The target was an acyl carrier protein from Streptomycetaceae.

Target sequence: MTALYEPIKTKLAQHFNIPEDTITPDTTFDELGLDSLGKVELLCVLQDELGLRIPATDALSAGDTTFGQAVATVEAAQADGSAGEAAQHGTTAPVAGA

Starting antibody Fv (numbered sequentially along each chain, with H: marking heavy-chain residues, L: light-chain residues and no prefix the target's): VH: QVQLVQSGAEVKKPGSSVKVSCKASGGIFLKGGVSWVRQAPGQGLEWMGWINRYRDKINYAQKFQGRVIITADESSNTAYMELNSLKSEDTAVYYCAKPYLFRNKVDPSTITYLIVIWGQGTMVTVSS VL: DIVLTQTPLSLPVSLGDQASISCRSSQSLLASDGDNYLHWYLQKPGQSPKLLIYKASKRQSGVPDRFSGSGSGTDFTLKISRVEAEDLGVYFCSQSVSNTEITFGAGTKLELK

Structure prediction before any mutation:
Amino acid sequence: MTALYEPIKTKLAQHFNIPEDTITPDTTFDELGLDSLGKVELLCVLQDELGLRIPATDALSAGDTTFGQAVATVEAAQADGSAGEAAQHGTTAPVAGA
Amino acid sequence: QVQLVQSGAEVKKPGSSVKVSCKASGGIFLKGGVSWVRQAPGQGLEWMGWINRYRDKINYAQKFQGRVIITADESSNTAYMELNSLKSEDTAVYYCAKPYLFRNKVDPSTITYLIVIWGQGTMVTVSS
Amino acid sequence: DIVLTQTPLSLPVSLGDQASISCRSSQSLLASDGDNYLHWYLQKPGQSPKLLIYKASKRQSGVPDRFSGSGSGTDFTLKISRVEAEDLGVYFCSQSVSNTEITFGAGTKLELK
Repeated sequence: MTALYEPIKTKLAQHFNIPEDTITPDTTFDELGLDSLGKVELLCVLQDELGLRIPATDALSAGDTTFGQAVATVEAAQADGSAGEAAQHGTTAPVAGA
Repeated sequence: QVQLVQSGAEVKKPGSSVKVSCKASGGIFLKGGVSWVRQAPGQGLEWMGWINRYRDKINYAQKFQGRVIITADESSNTAYMELNSLKSEDTAVYYCAKPYLFRNKVDPSTITYLIVIWGQGTMVTVSS
Repeated sequence: DIVLTQTPLSLPVSLGDQASISCRSSQSLLASDGDNYLHWYLQKPGQSPKLLIYKASKRQSGVPDRFSGSGSGTDFTLKISRVEAEDLGVYFCSQSVSNTEITFGAGTKLELK
């Protein structure tokens, strides 16, 4: 859902001092220069400050992951969280068993 | 927090070279870009060049073309700027900086840069 | 290349004053996407520059709302509505309309009377 796009964008920008206007759905984490520690920090911020369920996928682990893809993965984790180990809802799962 | 930490001050003779290092910490990673800017005593800021290893893109300011080499080492998260054939007018504080990309909204293949996070600066003095 | 001319070069103020700094460009900084690629930095004594305003009018995260930027094309202004002691230093404008050349103004020193 696009409802989380702007809140997540705002937290990403604030936490890493990134100008919001440089963040688009097609922007990659490599372009932003976030390393593995920075990606973990982002997930912690989303959990602590927005109360979001952290996704179990490696959606943020690859540097060519776009911001739009990351938001979609976080959104999917919210929808699937009602039943513990939830199956993914499928529309954005390019790699089975990822 | 996000930081860029540069190597210490250097005193050099004319004709020699200097190599300044810049290490990033706090969750950022210089593969996504690093820029170098200098500030001579009594002068303004002067952009030297930029590298983005993710995009395989390097631009050097025309004034420094052929004398400056900008590199980055992913394993140590450290960028370097080497300036060759030093002259007294190269005496300056040298800054590394983390840029972020703007894509043109009408033509997204057109990209420009905004310098945001600056290192503490490295004084390089060139004298006999 | 694009030359940025700042006025004044020195701006004496009292705390609480409004301050206004001008940056004029030799060429338009308005890009084909409708944005002006003109940015403002503050360099406090002994410190590195810090980004205040980007794309003429957008405040960077953590910058107080007493800072505002305006202008388009070749004429740009930075305003500080109520100067505080922490605002003292040298203000630089900068342009990045082209990805092959970034230039800076000579700076405006904001200092106490």

All structures and binding outcomes here were computed, not measured.

## Design 1

When introduced into this binder, H:F29S and H:Y100F were predicted to improve binding. In CDR-H1, serine preserved the backbone hydrogen bond to G33. In CDR-H3, phenylalanine lay against I18, P19, T22 and L32, as tyrosine had, and this largely nonpolar patch may have had little use for a hydroxyl. Elsewhere, H:I28 gained contact with F16. Both mutations entered the baseline.

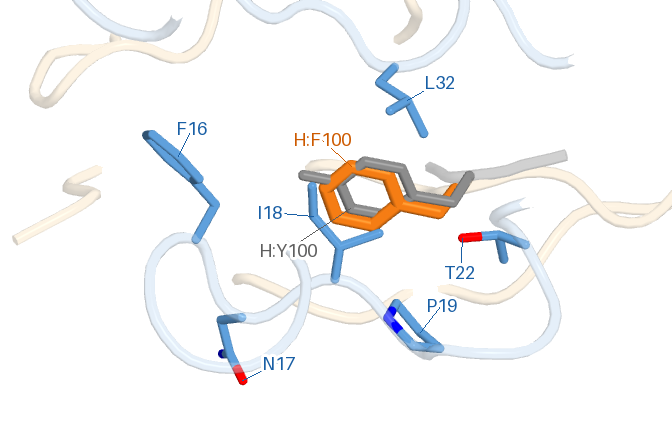
H:Y100F beside I18, P19, T22 and L32, with the old side chain gray, the new one orange and target residues blue. Each close-up shows one of several predicted models, with close polar atoms joined by dashes; the description keeps to bonds found in a majority of the models.

## Design 2

H:Y54K with L:Q60F probably impaired binding, according to the prediction. The lysine in CDR-H2 left D30 and E31 for D64. The phenylalanine in CDR-L2 touched N17 and P19 but could not replace glutamine's hydrogen bonds to N17. Either loss could have mattered, and the baseline stood.

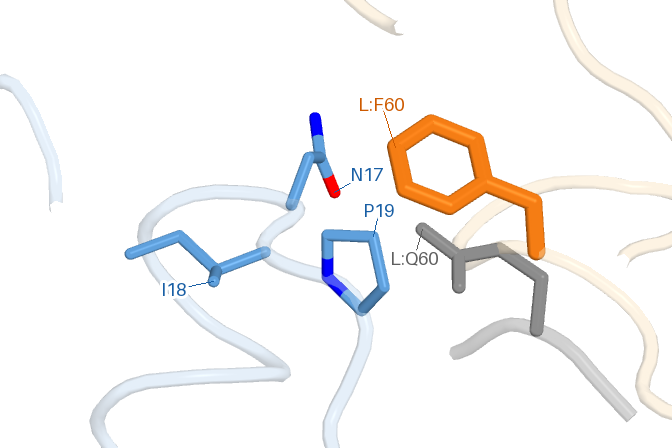
L:Q60F beside N17, I18 and P19.

## Design 3

The prediction for H:S29F with H:T110I was a loss in affinity. The restored ring kept the backbone bond to G33 and spread over D30, L34 and D35, perhaps placing too much nonpolar bulk near acidic groups. H:110 made no steady target contact in either form. Neither mutation was kept.

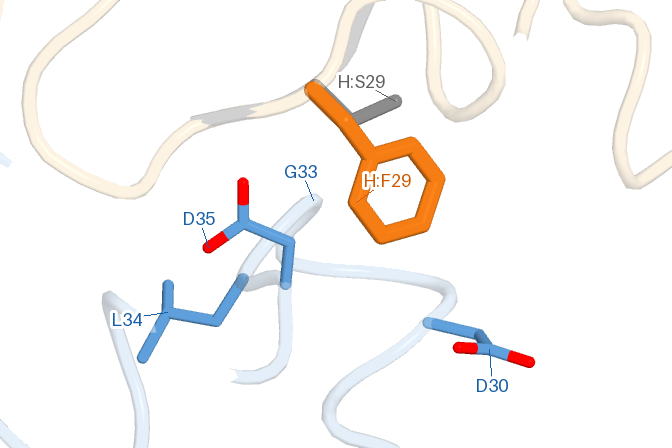
H:S29F beside D30, G33, L34 and D35.

## Design 4

Introduced alone, H:S29T was predicted to impair binding severely. The backbone bond to G33 survived, but the side chain now pressed on D35. Threonine adds only a methyl group to serine, so branching near the backbone seemed poorly tolerated here. Serine stayed.

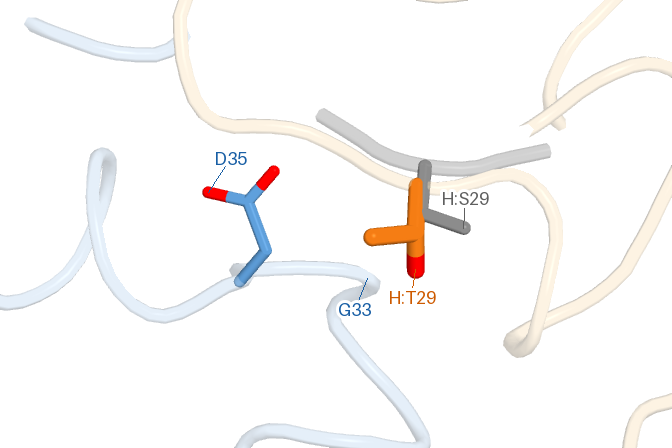
H:S29T beside G33 and D35.

## Design 5

H:K98D, H:F100W and L:S61T probably weakened predicted binding greatly, and were discarded. No reliable pose emerged. Aspartate brought negative charge toward an acidic target, and tryptophan may have overfilled the patch around I18 and L32. L:S61 had only grazed Q14 and N17.

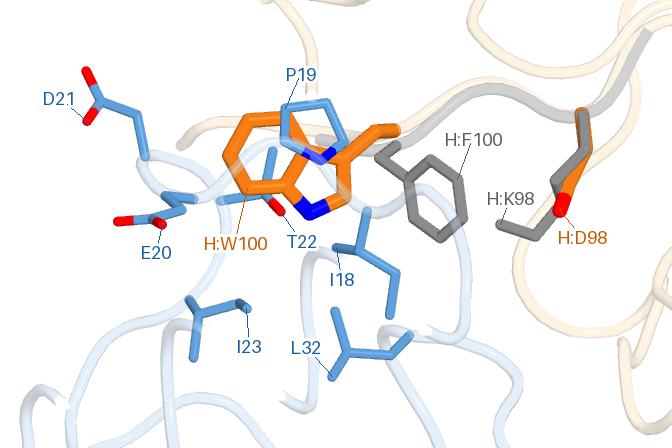
H:F100W and H:K98D laid onto the earlier pose, near I18, P19, T22 and L32.

## Design 6

For L:Y54G with L:K55Y, the prediction was a large loss in affinity, with no dependable pose. The framework residue L:Y54 had rested on P19 and D21 and hydrogen-bonded to the backbone of E20 and D21, while L:K55 had formed a salt bridge with D21. The mutations removed both ring and charge, plausibly loosening the light chain's hold. The baseline stood.

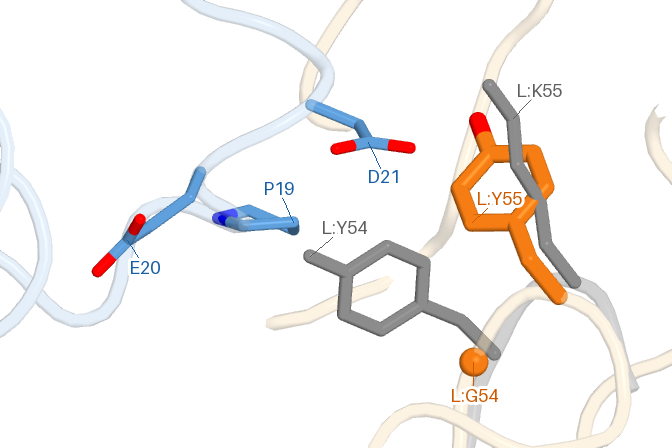
L:Y54G and L:K55Y laid onto the earlier pose, near P19, E20 and D21.

## Design 7

When introduced together, H:L101H, H:R103P and L:Y54G were predicted to impair binding sharply. The complex could not be placed with confidence. H:L101 had only brushed T22, but proline could not reproduce the salt bridge from H:R103 to E31, and the light-chain tyrosine was again missing. All three were dropped.

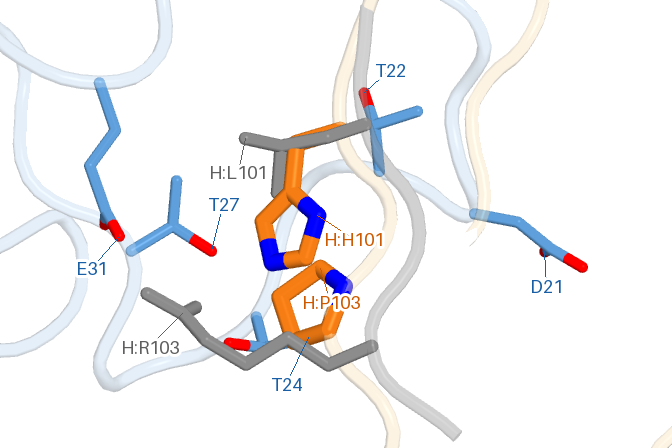
H:L101H and H:R103P laid onto the earlier pose, near T22 and E31.

## Design 8

H:G26A, H:S29V and H:Y54M probably reduced modelled binding greatly, and were rejected. Valine, branched like threonine, also met D35. Alanine grazed D35 rather than F16 and E41, and methionine kept D30 but lost E31. H:V2 and H:I28 both left F16, suggesting a shift around CDR-H1.

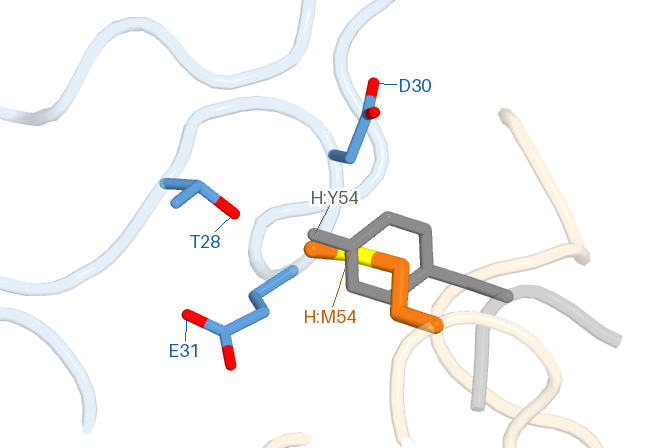
H:Y54M beside T28, D30 and E31.

## Design 9

The prediction for H:Y54S with H:F100Y was no real difference in affinity. Serine touched D30 but not E31, tyrosine covered the same patch as phenylalanine, and H:V2 and H:I28 lost F16. Apparently the H:54 ring was dispensable here, and either ring could serve at H:100. The baseline was retained.

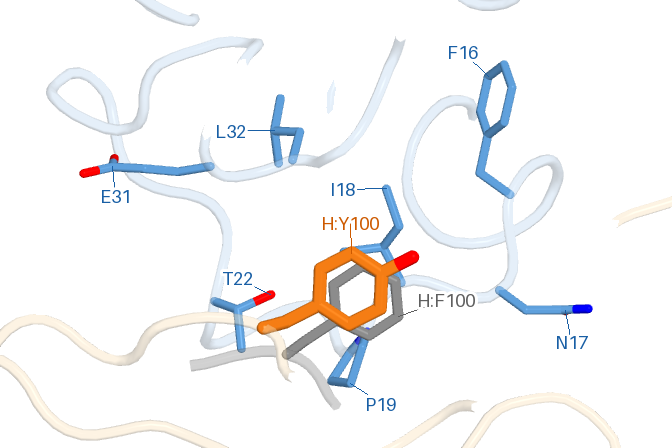
H:F100Y beside I18, P19, T22 and L32.

## Design 10

In this binder, H:G27L, H:F100I and L:K58Y were predicted to impair binding severely, leaving no trustworthy pose. Leucine may have disturbed the backbone bond from H:27 to D35, isoleucine lacked the flat ring that had covered the nonpolar patch, and tyrosine removed a salt bridge to D21. Their effects could not be separated, and none was kept.

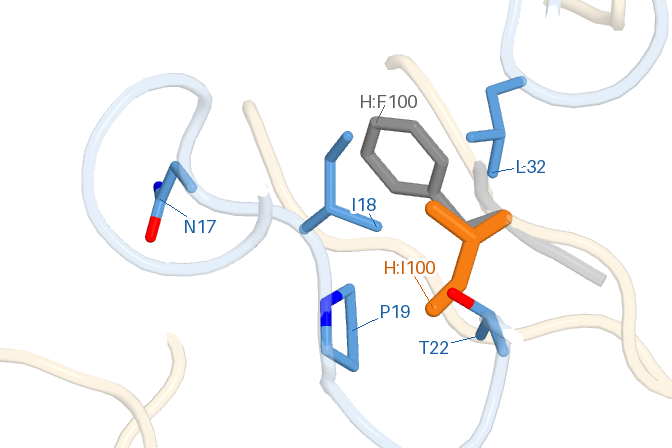
H:F100I laid onto the earlier pose, near I18, P19, T22 and L32.

## Design 11

H:F100M probably impaired binding in the model. The binder adopted a different pose, with methionine against Q14 and H15 instead of I18, P19, T22 and L32. This single mutation suggested that a flexible nonpolar chain could not hold the patch as an aromatic ring did. Phenylalanine stayed.

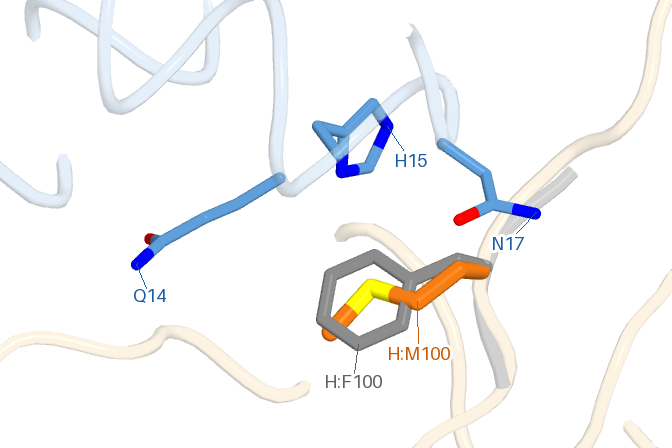
H:F100M near Q14, H15 and N17, with the old binder laid onto the new pose.

## Design 12

The prediction for H:L101P was a gain in affinity. Whereas leucine had hardly reached T22, proline made a backbone hydrogen bond to it and rested against E31. H:F102 gained P19, although H:F100 lost T22. Proline restricts backbone rotation and may have steadied CDR-H3 in a favorable shape. It joined the baseline.

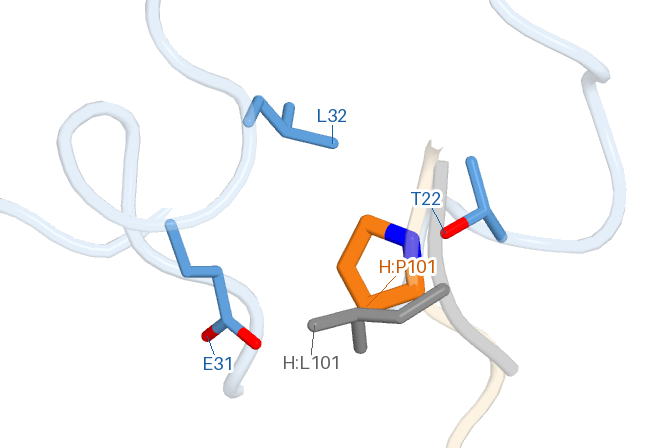
H:L101P beside T22, E31 and L32.

## Design 13

When added to this binder, H:F102A, H:R103K and H:L114I were predicted to improve binding. Alanine kept T22 but gave up P19 and D21. Lysine preserved the E31 salt bridge and added a hydrogen bond to the D26 backbone, while isoleucine stayed on P19. H:V116 gained N17, and H:P101 lost its bond to T22. With this mix of gains and losses, the contacts did not single out a cause. All three were carried forward.

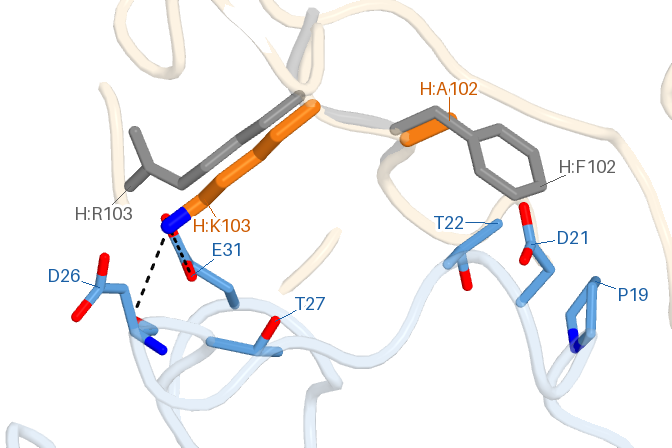
H:F102A and H:R103K beside P19, D21, T22, D26 and E31.

## Design 14

H:Y54N, H:V116I and H:I117Y probably weakened predicted binding greatly. Asparagine lost E31 but hydrogen-bonded to the D30 backbone, isoleucine kept N17 and P19, and tyrosine added a bond to the F16 backbone. However, H:F100 lost P19, H:V2 lost F16, and H:K98 lost its bond to the L32 backbone. The larger CDR-H3 side chains may have displaced their neighbors. The baseline stood.

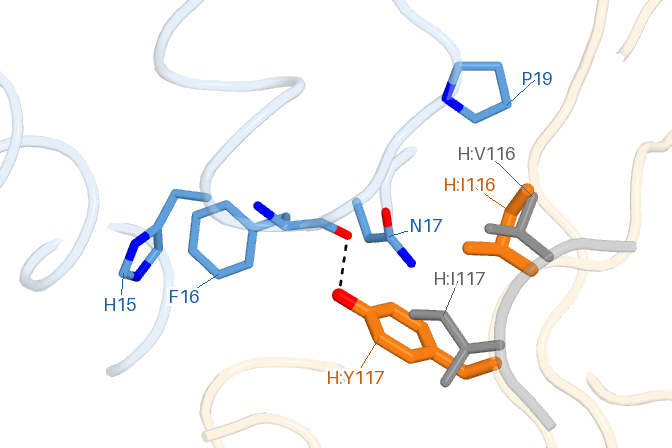
H:V116I and H:I117Y beside F16, N17 and P19.

## Design 15

For H:S29V, H:I111L and L:K58R, the prediction was a large loss in affinity. Arginine preserved the D21 salt bridge, and leucine gave up only a marginal contact with E31. Valine again pressed on D35, making it the likeliest cause in light of H:S29T. None was adopted.

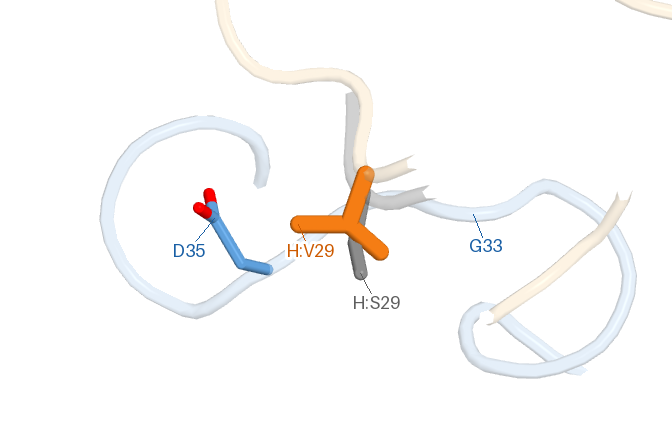
H:S29V beside G33 and D35.

## Design 16

Introduced together, H:K103R, H:I111V and L:S61A were predicted to have little effect on binding. Arginine lost the D26 backbone bond but kept the E31 salt bridge, suggesting that charge mattered more. H:111 lost its faint contact with E31, and L:61 still only skimmed Q14. The baseline was unchanged.

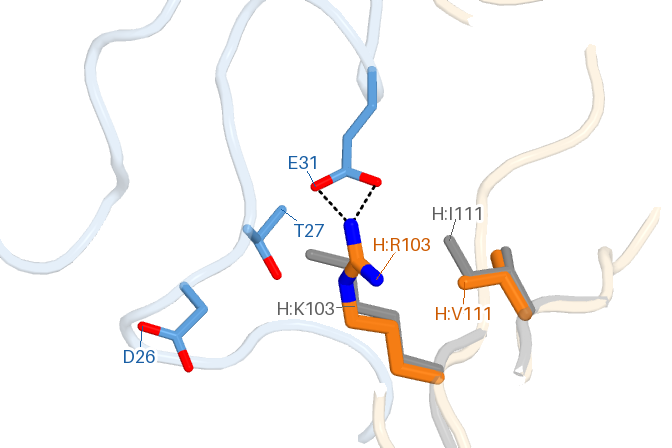
H:K103R and H:I111V near D26, T27 and E31.

## Design 17

H:S29T with L:Y54R probably impaired modelled binding severely. Arginine kept P19 and formed a salt bridge with D21, but lost tyrosine's hydrogen bonds to the target backbone. Threonine again met D35. Because H:S29T alone had caused a large predicted loss, the arginine's own effect remained unclear. Both were discarded.

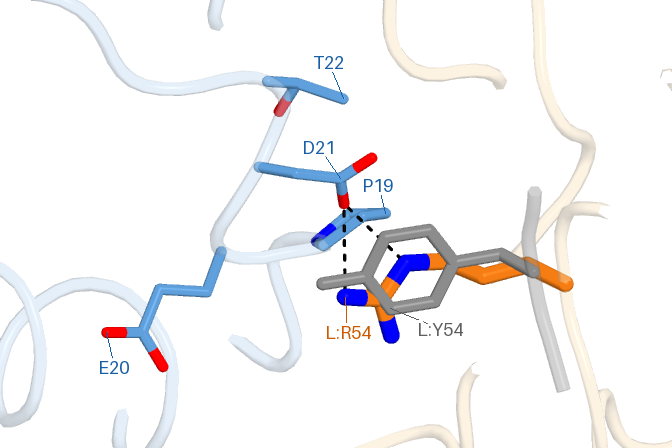
L:Y54R beside P19, E20 and D21.

## What the predictions favored

Design 13 was the best overall, carrying H:F29S, H:Y100F, H:L101P, H:F102A, H:R103K and H:L114I. It had a confidently modelled interface and far better predicted binding than the starting antibody.

Final sequence: VH: QVQLVQSGAEVKKPGSSVKVSCKASGGISLKGGVSWVRQAPGQGLEWMGWINRYRDKINYAQKFQGRVIITADESSNTAYMELNSLKSEDTAVYYCAKPFPAKNKVDPSTITYIIVIWGQGTMVTVSS VL: DIVLTQTPLSLPVSLGDQASISCRSSQSLLASDGDNYLHWYLQKPGQSPKLLIYKASKRQSGVPDRFSGSGSGTDFTLKISRVEAEDLGVYFCSQSVSNTEITFGAGTKLELK

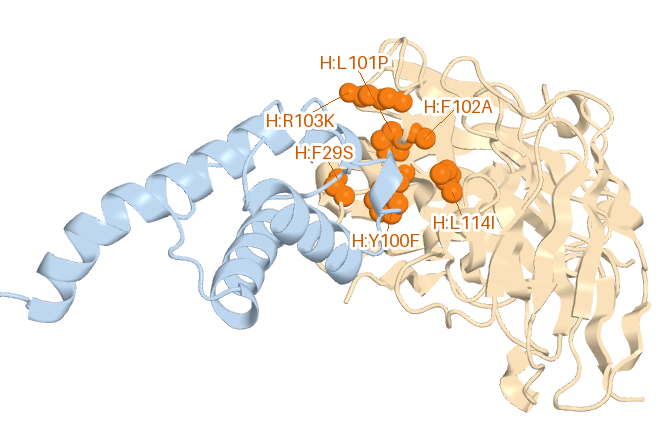
The final complex, with the target pale blue, the binder pale orange and side chains that differ from the start as orange spheres.

The predictions favored a nonpolar center flanked by positive charges. An aromatic ring at H:100, phenylalanine or tyrosine, covered I18, P19 and L32, supported by aliphatic side chains at H:114 and H:116 on P19. Proline was favored at H:101, and alanine sufficed at H:102. Around this center, H:R55 and either lysine or arginine at H:103 paired with E31, while H:K105, L:K55 and L:K58 paired with D21. L:Y54 bonded to the backbone of E20 and D21, and CDR-H1 bonded to D35 and G33 through the main chain of H:G27 and H:S29, with small, unbranched serine preferred at H:29.

The clearest things to avoid were branching at H:29 and loss of the ring at H:100. Replacing L:Y54 or removing a positive charge facing D21 or E31 also accompanied large predicted losses, although only in combination with other mutations.